# Reading a nanobody interface on an ester cyclase, one candidate at a time

The target is an ester cyclase from Pseudomonadota, and this sequence may be just one domain of the protein.

Target sequence: MSQPGNATANSHRALIQQAFALQNAHEADALAALHAPDSVFQDIPLQAFPNGHEEMKTLWRDTWASLSNFTMDPDFIIADETGGAASFTMSGTHTGDFPGYPATGNTFSLKGASVIRIVDGKIVEWIDYWSTGDLEQQLQAR

The binder is a nanobody (VHH), numbered sequentially along its chain rather than by an antibody scheme.

Starting design: EVQLVESGGGLVQAGGSLRLSCVASGITSISPLMAWYRQPPGNERDWVATILGAETFYADSVKGRFTVSRDNAKNTLYLQMNSLEPEDTATYYCWDKSYQIWGQGTLVTVSS

The predicted pose of the binder on its target:
């Protein structure tokens, strides 16, 4: 009798959903706790490559301080035994200084994706992809 | 005025248990997102546990020993602390995300 994969994939999907929920709640400590101690977090468009949980939390808190009501709302999540991927819409209001951009007061809404690896119930890799060009255009509008 | 008041702290021997309560007043319901933090003597405030709706999250140092829960009818957040260690000695604070308020803290001292 074989029951391959489905329970693990469901648990990985749930973990990814929890990570987005904690991100949207701006709960850096709880979000970091979903990551292994040596997890690799990368925001490719920002070229942000924090080393360890404290730098990850600093990156997240700085982002949330600069972008009021910042959310990354997933609309599609797929997972398997090794991790998963998600597409999301990220949005917020540019109320603080974001890297390279003094506050504009403008809102934004743009698409992005995350690629995730999971080992032993912990995130070991989380990589975000989105468009700096789209963001810049929306922050400079009007 | 919204206030959070922690209680249940005290002196306990290593291996023992305590249950902390955090009662909210001045509101009709506690927020879906609440947390426990602790401040060991002479150190910074450390995260302990978070509850977000029905989901719970724990610092690695307390996972398996501590349980966060809530009673919405009593506007109360709980922290059940089992298998206490001297390193758990700290002032424990309740935090409510929606109101961005802290309680005044309750001291837990774990003797060896």
């Amino acid at each position: 009798m074989s029951q391959p994969g489905n329970a693990t994939a469901n648990s990985h999907r749930a973990l990814i959903q929890q990570a987005f929920a904690l991100q949207n709640a701006h709960e850096a400590d709880a979000l970091a706790a979903l990551h292994a101690p040596d997890s690799v977090f990368q925001d490719i468009p920002l070229q942000a490559f924090p080393n360890g949980h404290e730098e990850m939390k600093t990156l997240w808190r700085d982002t949330w301080a600069s972008l009021s009501n910042f959310t990354m709302d997933p609309d599609f999540i797929i997972a398997d035994e090794t991790g998963g991927a998600a597409s999301f819409t990220m949005s917020g209001t540019h109320t603080g200084d974001f890297p390279g951009y003094p506050a504009t007061g403008n809102t934004f809404s743009l698409k992005g994706a995350s690629v995730i690896r999971i080992v032993d119930g912990k995130i070991v890799e989380w990589i975000d992809y989105w468009s700096t060009g789209d963001l810049e255009q929306q922050l400079q509008a009007r | 005025e919204v206030q959070l008041v922690e209680s249940g702290g005290g002196l306990v021997q290593a291996g023992g248990s305590l249950r902390l309560s955090c009662v909210a007043s001045g509101i009709t319901s506690i927020s879906p997102l609440m947390a426990w933090y602790r401040q060991p003597p002479g150190n910074e405030r450390d995260w302990v546990a978070t509850i977000l709706g029905a989901e719970t999250f724990y610092a690695d140092s307390v996972k398996g020993r501590f349980t966060v829960s809530r009673d919405n009818a009593k506007n109360t957040l709980y922290l059940q602390m089992n298998s206490l260690e001297p390193e758990d000695t700290a002032t424990y604070y309740c935090w409510d995300k929606s109101y961005q308020i802290w309680g005044q803290g309750t001291l837990v001292t774990v003797s060896s």

The target's site is mostly helical, formed by Gln18, Ala21, Leu22, Ala25, Asp29, Ala30, Ala33 and Leu34. A loop adds His26 and Glu27, and a strand supplies Lys122. Every structure and outcome here is computed, not measured. Each candidate is built on the running best and compared with it, beginning with the starting design.

## 1. P32I and E55L

The binder's Pro32, in CDR1, has no steady target contact, while Glu55, in CDR2, hydrogen-bonds to the target's Gln18. With P32I and E55L, the predicted association seems to deteriorate. No reliable pose emerges. Leucine cannot make that hydrogen bond, and removing proline may loosen CDR1, but neither substitution can be singled out.

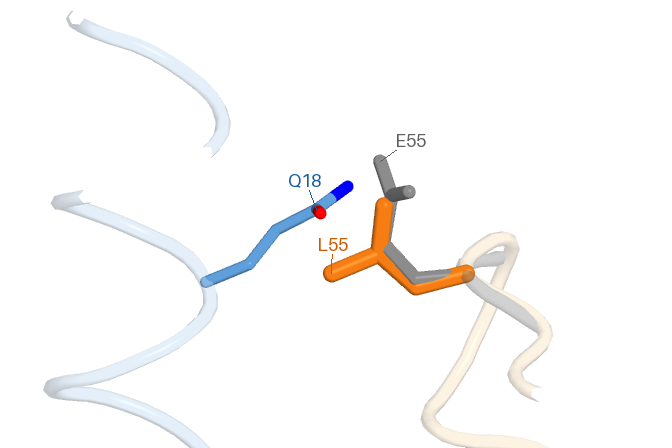
E55L beside the target's Gln18, overlaid on the earlier pose, with the old side chain gray, the new one orange and target residues blue. The close-ups each come from a single predicted structure, whose polar contacts are dashed; the text follows the consensus of the predictions, so the two can differ.

## 2. L52I

Leu52, in the binder's CDR2, rests against the target's Ala21. L52I is expected to lower affinity, and the pose becomes uncertain. Isoleucine is just as hydrophobic but branches nearer the backbone, so shape probably matters here.

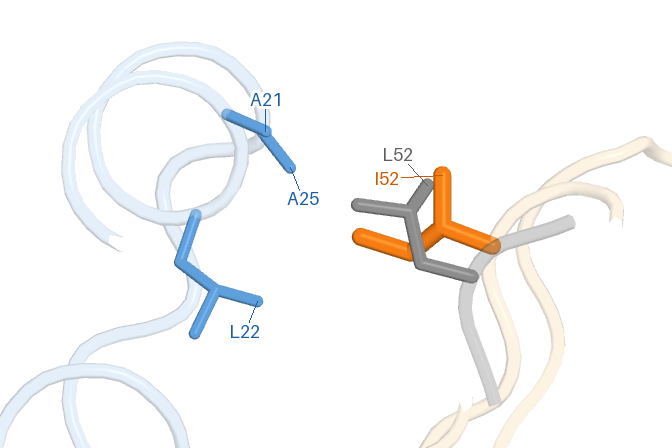
L52I with the target's Ala21, Leu22 and Ala25.

## 3. L33Y, L52E, F57L and Y58H

The binder's Leu33, in CDR1, lies against the target's Ala25 and Glu27. In CDR2, Leu52 meets Ala21, Phe57 covers Gln18, Leu22, Ala30 and Leu34, and Tyr58 grazes Ala33. This variant is predicted to bind worse, with no clear placement. A charge at 52 and a smaller side chain at 57 could both disrupt nonpolar packing.

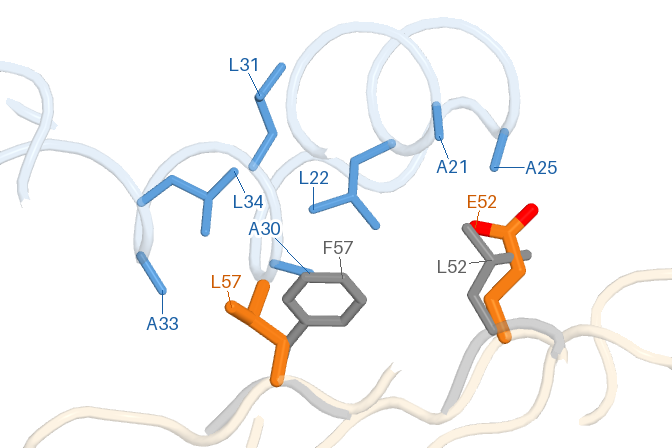
F57L and L52E, overlaid on the earlier pose, near target residues including Ala21, Leu22, Ala30 and Leu34.

## 4. L33N

Here only the binder's Leu33, against the target's Ala25 and Glu27, changes. With L33N, the modelled association seems to improve, making this the running best. Asn33 packs against Glu27 and hydrogen-bonds to it, while the binder's Leu52 now reaches Ala25 and Lys97 settles against His26. The smaller side chain may let its neighbors sit closer.

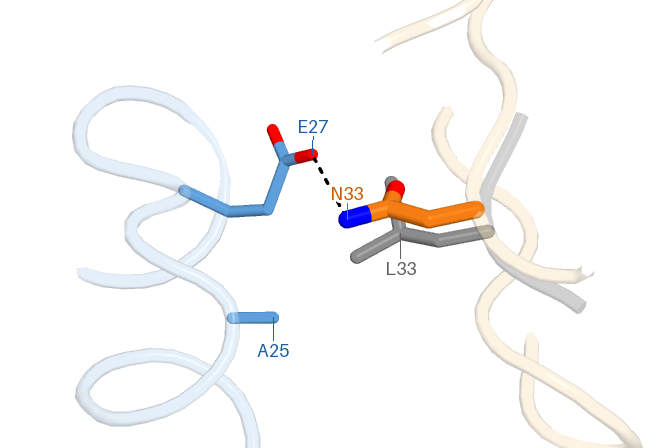
L33N with the target's Ala25 and Glu27.

## 5. A54D

Ala54, in the binder's CDR2, has no lasting contact with the target. A54D is expected to lower affinity sharply. The pose is unresolved, and the contacts offer no explanation.

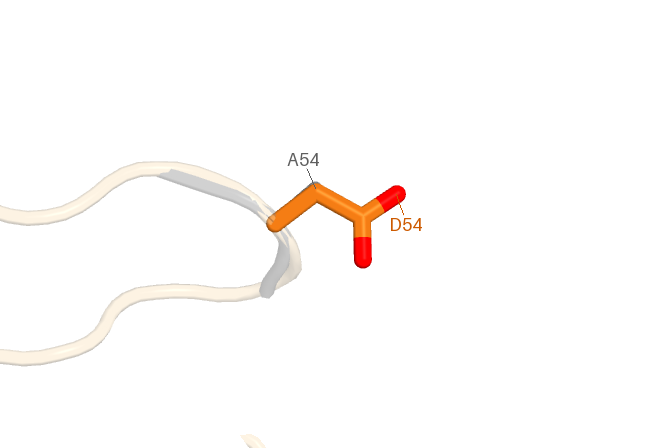
A54D overlaid on the earlier pose, with no target residue close enough to draw.

## 6. T28P, A54D, E55L and Q100K

The binder's Thr28 (CDR1), Ala54 and Gln100 (CDR3) make no steady target contacts, and Glu55 by now only brushes the target's Gln18. This variant is predicted to bind better, and all four substitutions carry forward.

Leu55 also just brushes Gln18, and the others remain out of contact, so the interface does not explain the gain. A54D, costly alone, is tolerated in this company: a substitution's effect can depend on its background.

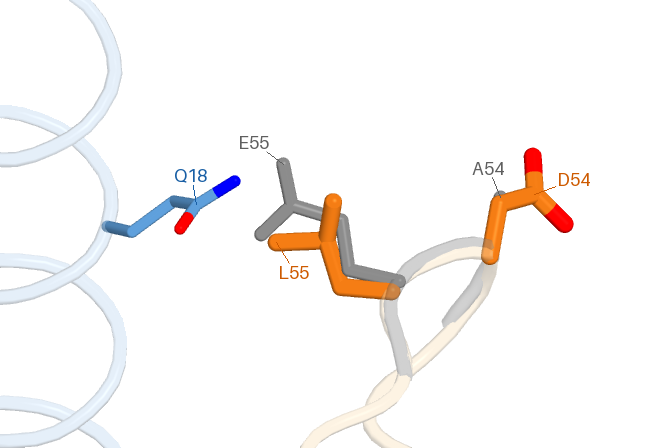
E55L and A54D with the target's Gln18.

## 7. L52D

The binder's Leu52 now spans the target's Ala21 and Ala25. With L52D, the computed association seems to deteriorate badly, leaving no dependable pose. Aspartate would give up water to face alanine methyl groups that cannot compensate its charge, a likely penalty.

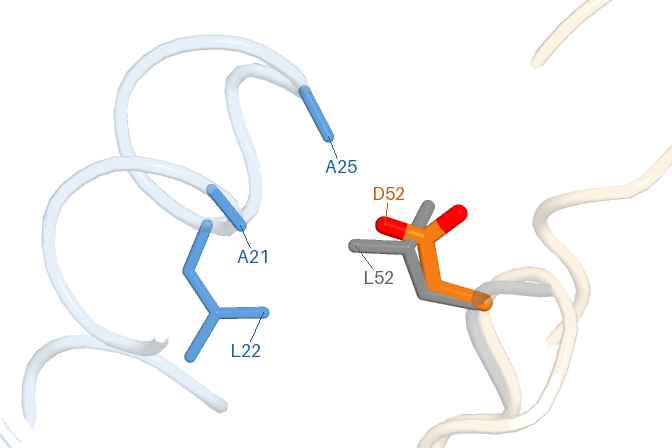
L52D overlaid on the earlier pose, near the target's Ala21, Leu22 and Ala25.

## 8. F57P and K97L

The binder's Phe57 covers the target's Gln18, Leu22, Ala30 and Leu34. Lys97, in CDR3, lies against His26 and hydrogen-bonds to its backbone. Together, F57P and K97L are expected to lower affinity greatly. The binder cannot be placed reliably. Losing either the aromatic ring or the lysine's hydrogen bond could be responsible.

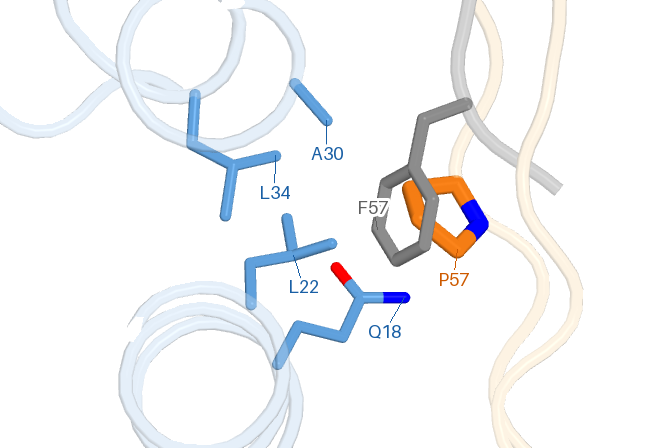
F57P with the target's Gln18, Leu22, Ala30 and Leu34.

## 9. L52I

This substitution returns on a newer background, where the binder's Leu52 contacts the target's Ala21 and Ala25. The L52I variant is predicted to bind worse. Ile52 only skims Leu22, Ala25 and Glu27, and the binder's Asn33 loses its hydrogen bond and packing with Glu27. A poor fit at 52 apparently disturbs CDR1 as well.

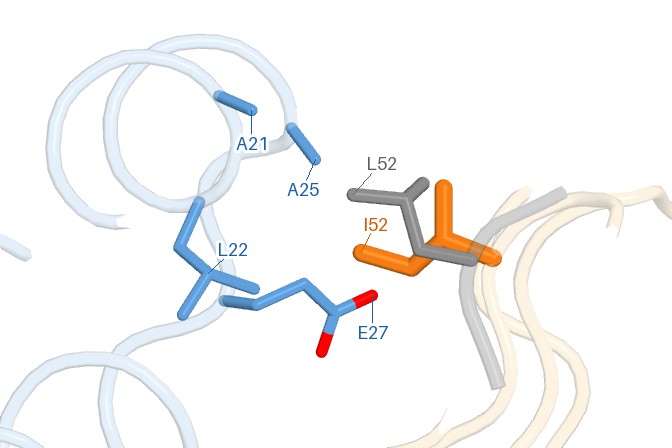
L52I with the target's Ala21, Leu22, Ala25 and Glu27.

## 10. P32E and N33V

The binder's Pro32 has no steady contact, while Asn33 packs against and hydrogen-bonds to the target's Glu27. With P32E and N33V, the predicted association seems to improve greatly, giving a new running best.

Glu32 stays out of contact, and Val33 keeps the packing without the hydrogen bond. The binder's Lys97 now lies against Glu27 and forms a salt bridge with it. Valine may leave the carboxylate free for a charged partner, though the two substitutions share the credit.

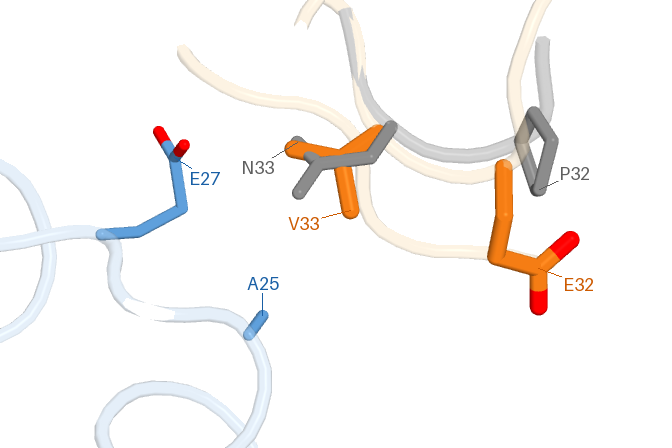
N33V and P32E with the target's Ala25 and Glu27.

## 11. F57Y

The binder's Phe57 sits on the target's Gln18, Leu22, Ala30 and Leu34. F57Y is expected to lower affinity substantially.

Tyr57 still packs against Leu22, Ala30 and Leu34, and it hydrogen-bonds to Gln18. The binder's Thr50 gains contact with Ala30 and Leu55 with Gln18, but Leu52 slips off Ala25. Accommodating the hydroxyl may shift CDR2 unfavorably, although these contacts hardly explain so large a drop. An extra hydrogen bond is no guarantee of a better design.

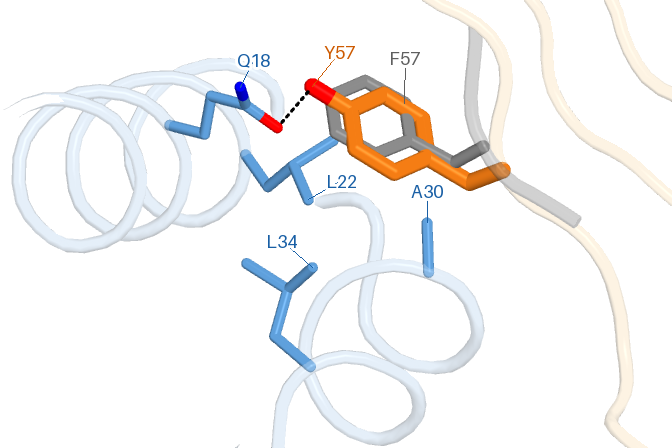
F57Y with the target's Gln18, Leu22, Ala30 and Leu34.

## 12. T50Y, L52M, L55T and F57L

All four lie in the binder's CDR2. Thr50 touches the target's Glu27, Leu52 meets Ala21 and Ala25, Leu55 grazes Gln18, and Phe57 covers the patch around Leu22. This variant is predicted to bind far worse, with no settled pose. Enlarging 50 while shrinking 57 plausibly spoils the fit, but the individual effects cannot be separated.

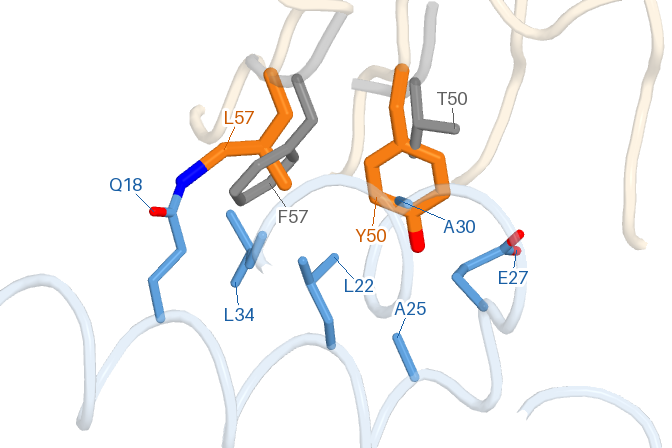
F57L and T50Y near target residues including Leu22, Glu27, Ala30 and Leu34.

## 13. T50R

The binder's Thr50 rests against the target's Glu27. With T50R, the modelled association seems to deteriorate severely, and no trustworthy pose remains. Arginine could in principle pair with the target's Glu27 or Asp29, but it is probably too bulky for this spot.

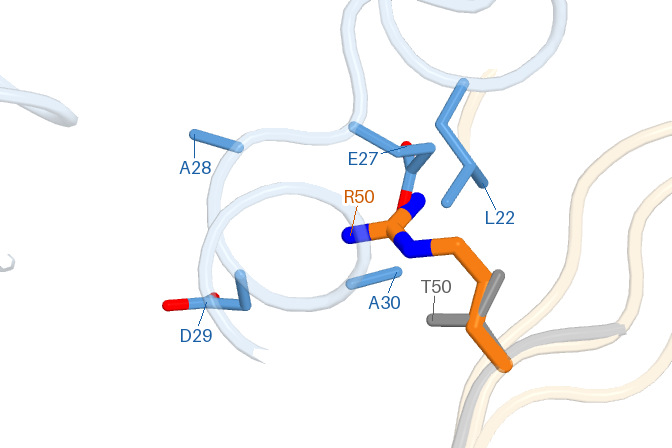
T50R overlaid on the earlier pose, near target residues including Glu27, Asp29 and Ala30.

## 14. V33L, L55G, F57L and Y58F

The binder's Val33 contacts the target's Glu27 and Phe57 covers the Leu22 patch, while Leu55 and Tyr58 brush Gln18 and Ala33, respectively. This combination is expected to lower affinity steeply. The pose is uncertain. Restoring leucine at 33 and removing the ring at 57 are both suspects, and glycine may loosen CDR2.

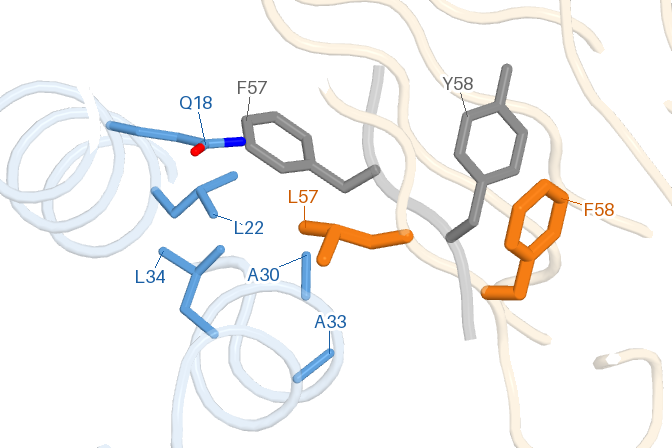
F57L and Y58F with the target's Gln18, Leu22, Ala30, Ala33 and Leu34.

## 15. L52N

The binder's Leu52 lies across the target's Ala21 and Ala25. The L52N variant is predicted to bind much worse, without a convincing pose. Asparagine is neutral, so charge alone is unlikely to explain the trouble at 52. These alanines appear to need a nonpolar partner of the right shape.

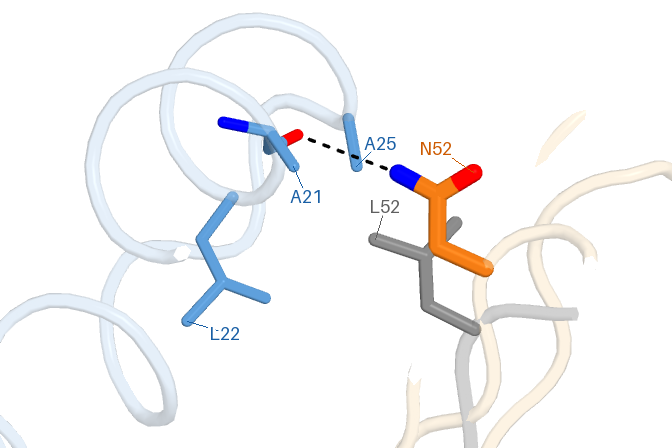
L52N with the target's Ala21, Leu22 and Ala25.

## 16. T50Y, L52A, Y58F and K97N

The binder's Thr50 touches the target's Glu27, Leu52 meets Ala21 and Ala25, and Tyr58 skims Ala33. Lys97 engages His26 and forms the salt bridge to Glu27. With these substitutions, the computed association seems to deteriorate markedly. No firm placement emerges. Crowding at 50, a gap at 52 and the missing charge at 97 could each contribute.

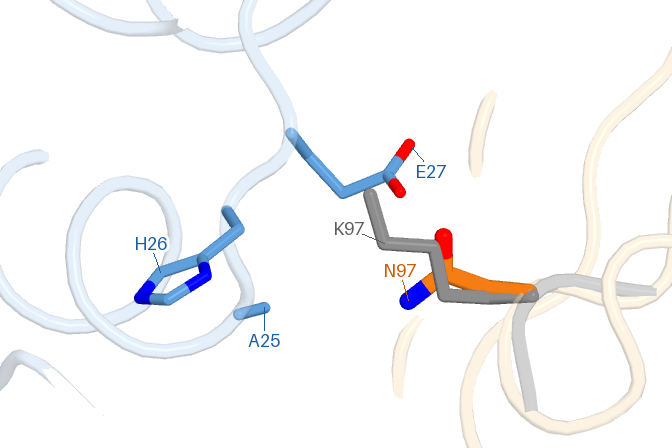
K97N overlaid on the earlier pose, near the target's Ala25, His26 and Glu27.

## What this target wants from a binder

Candidate 10 is the overall best, carrying T28P, P32E, L33V, A54D, E55L and Q100K relative to the start. It is predicted to bind far better than the starting design, and its interface is modelled with confidence.

Final design: EVQLVESGGGLVQAGGSLRLSCVASGIPSISEVMAWYRQPPGNERDWVATILGDLTFYADSVKGRFTVSRDNAKNTLYLQMNSLEPEDTATYYCWDKSYKIWGQGTLVTVSS

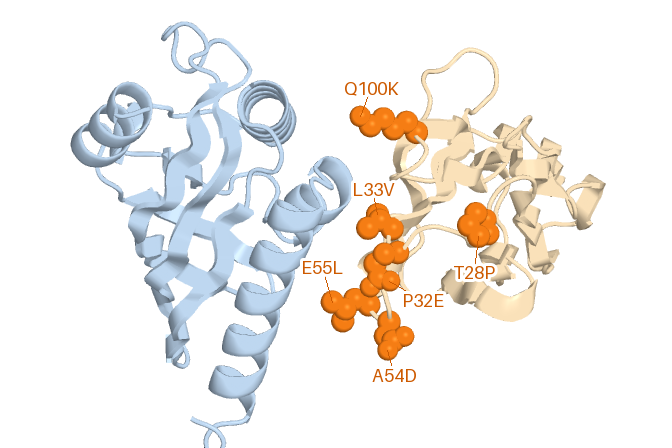
The final complex, with the target pale blue, the binder pale orange and side chains that differ from the start as orange spheres.

On the target's helices, the predictions favor precisely shaped nonpolar side chains: the binder's Leu52 over Ala21 and Ala25, and Phe57 over Gln18, Leu22, Ala30 and Leu34. Around the target's Glu27, they favor compact residues at binder positions 33 and 50, here valine and threonine, with Lys97 supplying a salt bridge and a hydrogen bond to the His26 backbone.

The binder's framework completes the modelled interface, though no candidate varies it. Tyr37 hydrogen-bonds to the target's Asp29, Trp47 packs against Asp29, Ala30 and Ala33, and Asp60 pairs with Lys122.

The predictions argue against polar or charged residues at binder position 52 and bulky ones at 50. Even the conservative L52I and F57Y are disfavored, so at those two positions, keep leucine and phenylalanine.